Researcher: The target is a CRP-like cAMP-activated global transcriptional regulator from Nitrososphaerota. The site spans helices, strands and loops, mixing nonpolar patches with charged side chains.

Target sequence: MSGQKVELLTLLRDHPFTKNMSEEKVMQLASISTLVRFSAGQKIFEEGEVHKRLYLIVYGLVALYFHIPTKGEFRFETIGSGEVLGWSSLVEPFKKTSGAVTVENTLAIAVDSEKLLRMMGDDPVFGSEVYRRIVTVVADRLRAARMRLLDVYGKAEEVEA

Starting nanobody: EVQVVESGGGLVQPGGSLRLSCAASGFTSSFKDLVIGWYRQAPGNQHERVAIILKSGLTDYPDSVKGRFTISRDNAKNTGYLQMNSLKSEDTAVYYCATVERNGFKRSYKYWGQGTQVTVSS

Predicted structure:
């Protein structure tokens, strides 16, 4: 087993998203994944892109953004160590819902999402567990987005009063 | 309250060595579960990560310091360390310890110290 595969297995065992998965599943995930490094300021994907990778952030910081005509990029959220980037690669229509750019040098596990979907289909119990974890990620981000929206309305009401 | 305090900075000649310490307390998880990183910032530059150590003990370094810097941790003392050898003038910077407290696969929390100055000057 190459040094990169040993490192990848260790990182998968440690990553919160893959925590408590069986050793068999961790080894299968390693076989469909690569370890990737991004420099700070590097764009990972664009909004609307069919980008067939799911990223498990080992270490670093990634900003999610929209491009707004006349204003440029607006960064609305950050994804840090132990978090998941690009979950939309597992959900129809398999398009990224925002752009992603690194804020600092970032180490991530890039999972081939087509192969992951095949692995999930071949083992529906595993597939159900992966989607359960993805739903938890999406729910947390929805909660965070709602809290940011409440902050905006709170500031607007304070100014008007 | 989470506190991260760096120490061990100072003035050293090129080719010299320094050992930085990072004392962390007040986090809700055990220290052994934290991710510890060292960053540096020279005037006019952005932060550069120079070392990271994971819960598993796995470490990573950028090419600029690989082979010269070594990160370690002593979980019994709630302390991380950065051993810096073969120091060069371009290593002059304020060095920051950062700790990451993970909350499952949801949002993690990053805590920074105030920094310690390292000056490499002949």
């Amino acid at each position: 087993m190459s040094g990169q595969k040993v490192e990848l297995l260790t990182l998968l065992r440690d990553h919160p998203f893959t925590k408590n998965m069986s050793e068999e599943k961790v080894m299968q995930l390693a076989s469909i994944s690569t370890l990737v490094r991004f420099s700070a300021g590097q764009k990972i994907f664009e909004e609307g892109e069919v980008h067939k990778r799911l990223y498990l952030i080992v270490y670093g910081l990634v900003a999610l953004y929209f491009h707004i005509p006349t204003k440029g990029e607006f960064r609305f959220e950050t994804i840090g160590s132990g978090e998941v980037l690009g979950w939309s690669s597992l959900v129809e229509p398999f398009k990224k819902t925002s752009g992603a750019v690194t804020v600092e040098n970032t180490l991530a596990i890039a999972v081939d999402s087509e192969k992951l979907l095949r692995m999930m289909g071949d083992d529906p119990v595993f597939g159900s567990e992966v989607y359960r974890r993805i739903v938890t990620v999406v729910a947390d981000r929805l909660r965070a987005a709602r809290m940011r929206l409440l902050d905006v309305y709170g500031k607007a009401e304070e100014v008007e009063a | 309250e989470v506190q991260v305090v760096e120490s061990g900075g100072g003035l050293v000649q090129p080719g010299g060595s320094l050992r930085l310490s990072c004392a962390a307390s007040g986090f809700t998880s055990s220290f052994k579960d934290l991710v510890i990183g060292w960053y540096r910032q020279a005037p006019g530059n952005q932060h550069e990560r120079v070392a990271i150590i994971l819960k598993s003990g796995l470490t990573d370094y950028p090419d600029s310091v690989k082979g010269r810097f070594t990160i370690s941790r002593d979980n019994a003392k709630n302390t991380g360390y950065l051993q810096m050898n073969s120091l060069k003038s371009e290593d002059t910077a304020v060095y920051y310890c950062a700790t990451v407290e993970r909350n499952g696969f949801k949002r993690s929390y990053k805590y920074w110290g105030q920094g310690t100055q390292v000056t490499v000057s002949s």

Modeller: All the structures and outcomes here are computed, and none is measured. Numbering runs sequentially along each chain, without an antibody scheme, and swaps are always in the binder.

Researcher: What does G to L at position 37, in CDR1, do?

Modeller: It gives a large predicted loss. G37 has no steady target contact, and the mutant cannot be placed reliably. Leucine may crowd the nanobody's own structure.

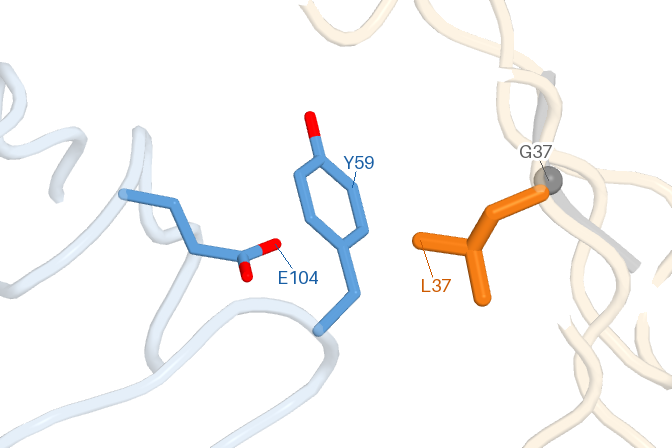
G to L at 37 near target Y59 and E104, with the old side chain gray, the new orange and target residues blue. Each close-up shows one of several predicted models, with close polar atoms joined by dashes; only those that persist from model to model count as bonds in the text.

Researcher: And R to H at position 102 with S to G at 108, both in CDR3?

Modeller: Computed binding goes down. R102 forms a salt bridge with target D14 and rests against P16, while S108 hydrogen-bonds to target E83 and the S81 backbone. The mutant has no dependable pose, and either swap could be responsible.

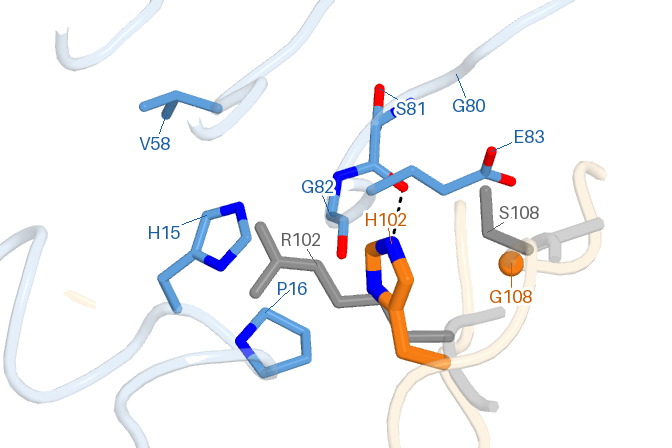
R to H at 102 and S to G at 108, near target P16, S81 and E83.

Researcher: What about R to K at position 102 alone?

Modeller: It is far less likely to bind, by the model, and its placement is uncertain. Lysine keeps the charge that pairs with target D14, so charge alone seems insufficient here.

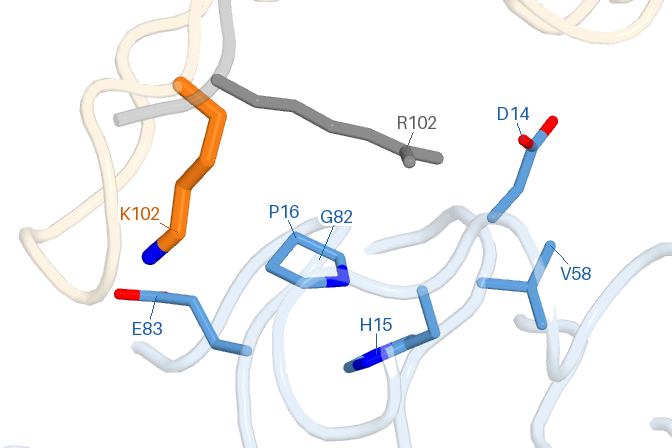
R to K at 102, beside target D14 and P16.

Researcher: R to H at position 107, also in CDR3?

Modeller: Computed binding falls sharply, leaving no clear pose. R102's fellow arginine R107 makes a salt bridge to target E77 and a hydrogen bond to the T78 backbone. Shorter, mostly neutral histidine probably cannot replace them.

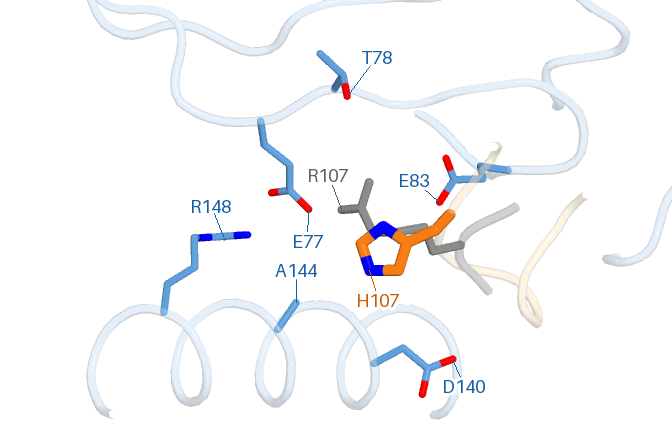
R to H at 107, with target E77, T78 and D140.

Researcher: How about L to R at position 54, in CDR2, with G to D at 104, in CDR3?

Modeller: That is a predicted loss. L54 lies against target V58, and G104 grazes target P16 and G82. Charges may suit these uncharged spots poorly, but the pose is unresolved and neither swap is isolated.

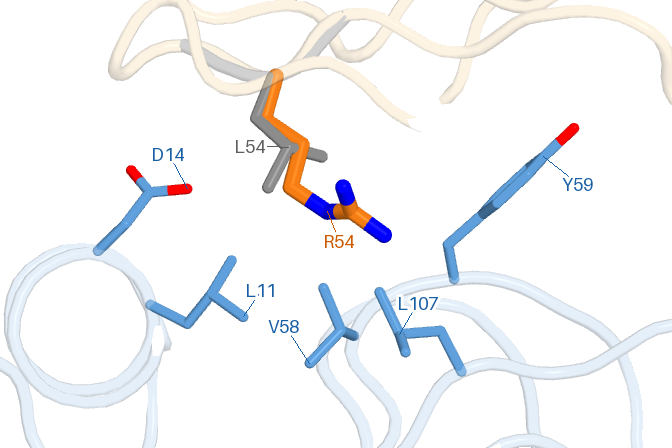
L to R at 54, overlaid on the earlier pose near target V58 and Y59.

Researcher: R to P at position 102?

Modeller: Computed binding is about level, so the start remains the working design. Proline keeps the contact with target P16 without the D14 salt bridge, suggesting that bridge is dispensable. The backbones of binder G104 and R107 gain hydrogen bonds to target G82 and D140 respectively, while binder F105 leaves target P16 and binder K106 leaves target T136.

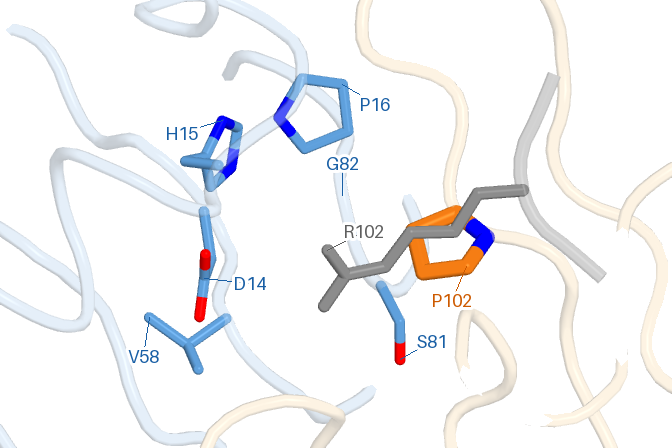
R to P at 102, near target D14, P16 and G82.

Researcher: What of D to I at position 60, in CDR2, with R to N at 107?

Modeller: The predicted loss is large, with no trustworthy placement. D60 pairs with target R37, and R107 with target E77. Neutral replacements cannot keep those salt bridges, and either could matter.

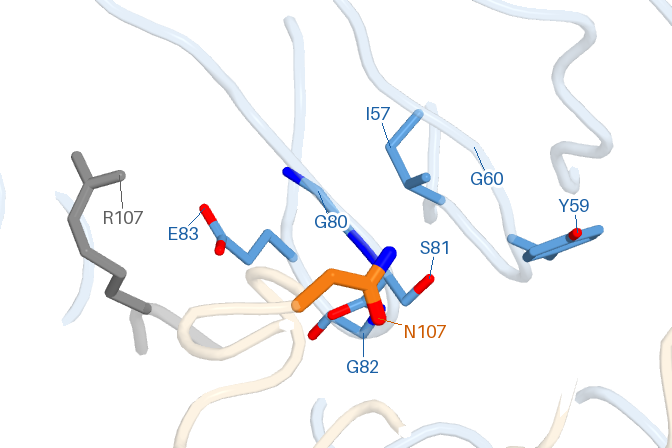
R to N at 107, overlaid on the earlier pose with target S81 and E83.

Researcher: V to I at position 100 with K to R at 110, both in CDR3?

Modeller: A large predicted gain makes this the working design. Valine only brushes target S81, whereas the larger isoleucine packs against it. R110 keeps lysine's salt bridge to target E104 and adds a hydrogen bond to the target's G60 backbone. Both swaps may contribute.

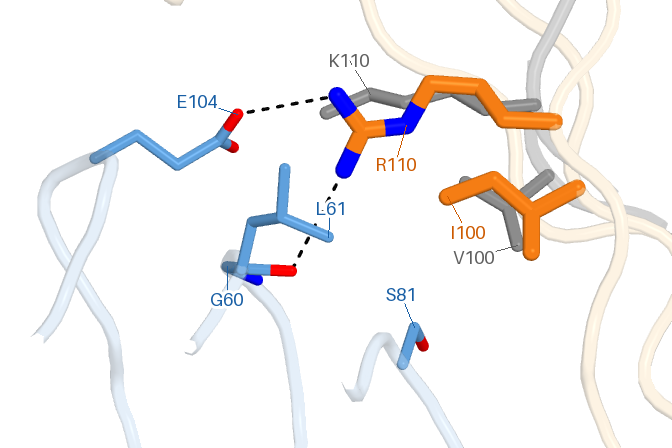
V to I at 100 and K to R at 110, with target G60, S81 and E104.

Researcher: And R to F at position 102?

Modeller: Computed binding goes up, and F102 joins the working design. The ring keeps arginine's packing against target P16 and G82, giving up S81 and the D14 bridge. Given proline's result, a nonpolar ring seems to suit this patch. Elsewhere, binder R107 gains a salt bridge to target D140 and binder S108 a hydrogen bond to target E83, while binder R110 loses its bond to target G60.

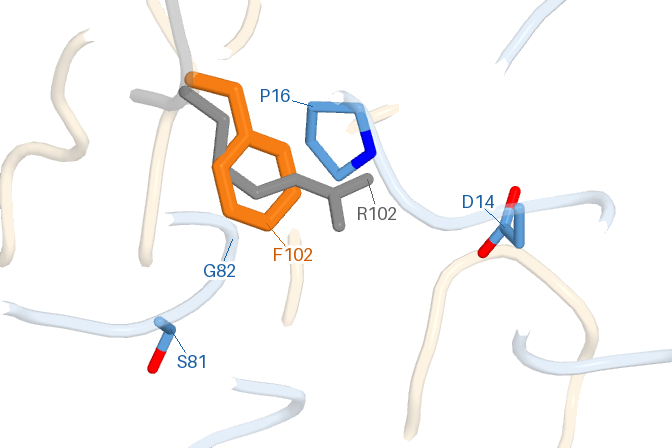
R to F at 102, beside target P16 and G82.

Researcher: What about S to T at position 56, in CDR2, with S to G at 108?

Modeller: By the model, this mutant is much less likely to bind, and it finds no settled pose. S56 only skims target T10 and D14. Glycine at 108 removes a hydroxyl beside target S81 and E83 and may loosen the loop, though threonine could also hurt.

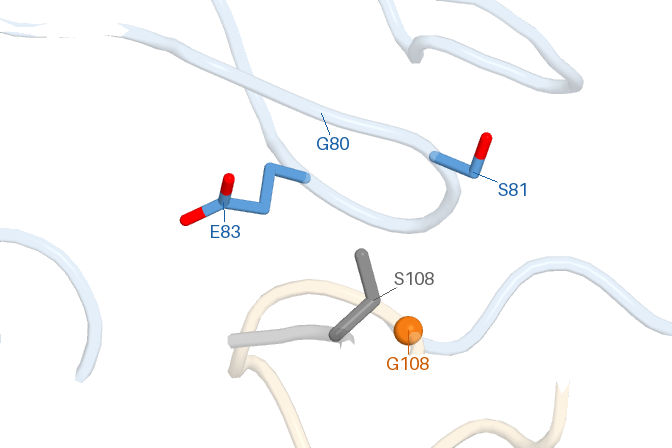
S to G at 108, near target G80, S81 and E83.

Researcher: S to Y at position 56 with R to K at 107?

Modeller: Computed binding drops steeply. Tyrosine may be too bulky beside target T10 and D14, or lysine may not reproduce arginine's bridge to target D140. With no reliable pose, both remain guesses.

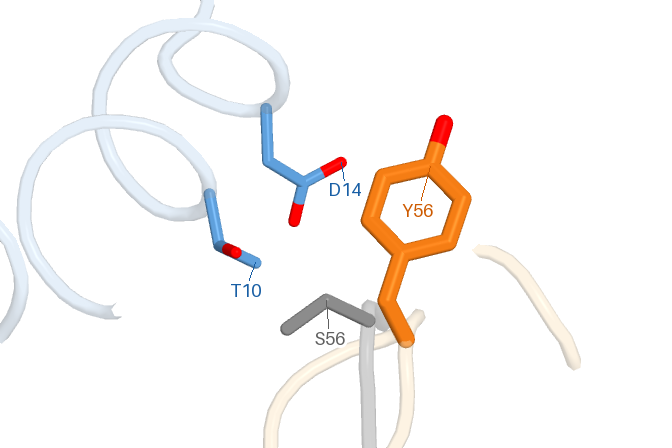
S to Y at 56, overlaid on the earlier pose by target T10 and D14.

Researcher: K to S at position 106, in CDR3?

Modeller: The prediction hardly moves, so the working design keeps lysine. K106 rests against target T136 and D140. Serine keeps both, touches target V137 and hydrogen-bonds to D140, without evident benefit.

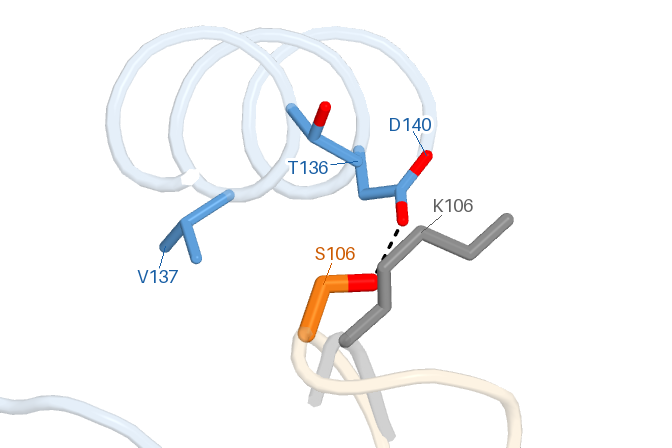
K to S at 106, with target T136, V137 and D140.

Researcher: F to Q at position 102 with G to I at 104?

Modeller: This brings a large predicted loss. Q102 touches target S81 and G82 but loses P16. Where glycine only grazed target P16, I104 covers P16, F17 and V137, and binder F105 loses target P16, F17 and R133. Isoleucine may displace F105, although losing F102 could matter too.

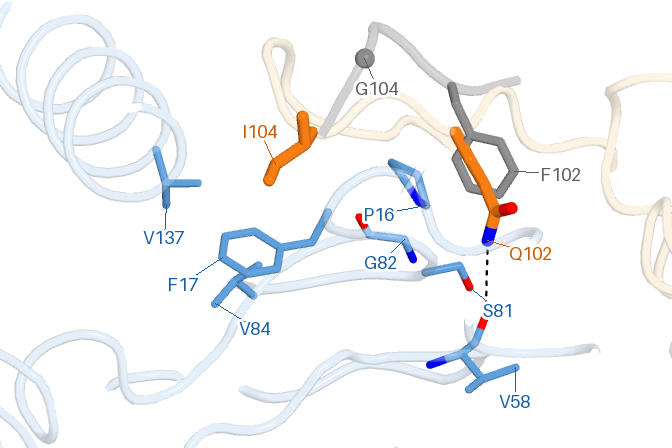
F to Q at 102 and G to I at 104, near target P16, F17 and V137.

Researcher: And K to G at position 106?

Modeller: Computed binding goes down. Lysine's packing against target T136 and D140 gives way to faint contacts with E83, V137 and D140. Since serine is tolerated, even a small side chain may supply enough contact or loop stiffness.

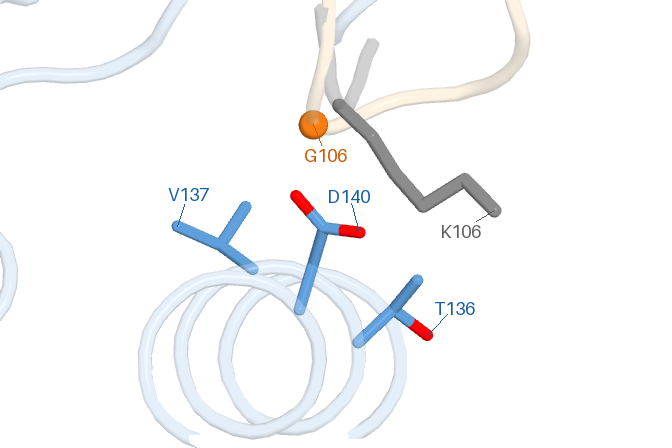
K to G at 106, beside target T136 and D140.

Researcher: L to R at position 54 by itself?

Modeller: The model makes it far less likely to bind, with no convincing pose. L54 only lightly touches target L11, V58 and Y59, so lost contacts hardly explain this. A long, charged side chain probably fits that nonpolar patch badly.

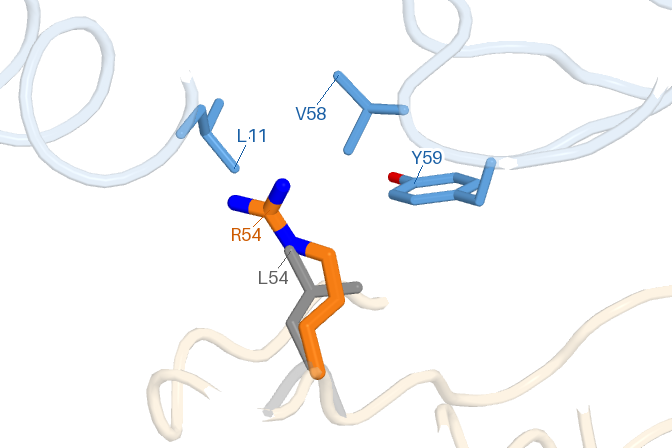
L to R at 54, overlaid on the earlier pose near target L11, V58 and Y59.

Researcher: S to N at position 56 with F to Y at 105, in CDR3?

Modeller: Together they give a predicted loss. N56 hydrogen-bonds to target D14, which serine only skimmed, and Y105 keeps phenylalanine's contacts with target P16, F17, R133 and T136. Binder Y39 and R110 gain hydrogen bonds to target E104 and G60 respectively. The contacts do not explain the decline.

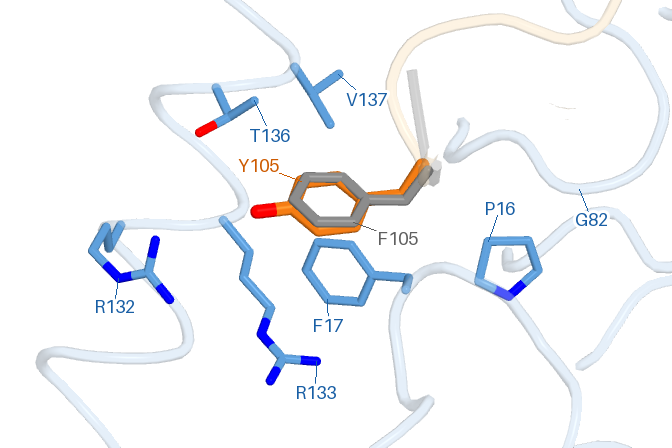
F to Y at 105, among target P16, F17, R133 and T136.

Researcher: Which design ranks highest overall?

Modeller: The one carrying I100, F102 and R110, with a confidently modelled interface and a large predicted gain over the start.

Its sequence: EVQVVESGGGLVQPGGSLRLSCAASGFTSSFKDLVIGWYRQAPGNQHERVAIILKSGLTDYPDSVKGRFTISRDNAKNTGYLQMNSLKSEDTAVYYCATIEFNGFKRSYRYWGQGTQVTVSS

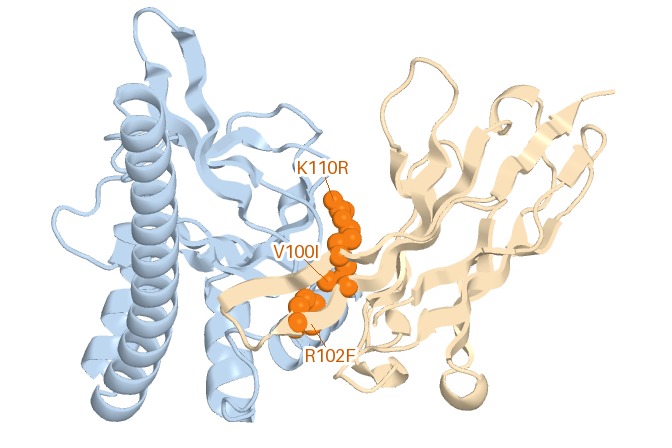
The whole complex, with the target pale blue, the binder pale orange and side chains differing from the start as orange spheres.

Researcher: What does this target want from a binder?

Modeller: The predictions favor nonpolar CDR3 packing: I100 against target S81, F102 against target P16 and G82, and F105 against target P16 and F17. Around that, they favor arginines at 107 and 110 for target D140 and E104, serine at 108 for hydrogen bonds to target S81 and E83, and aspartate at 60 for target R37. Binder R49 and I52 cover target Y59, and binder L58 meets target T10 and L11.

They disfavor leucine at 37, arginine at 54, lysine at 102, histidine at 107 and glycine at 106. Replacing binder S56, D60, G104, F105 or S108 also looks risky, though that evidence comes only from paired swaps.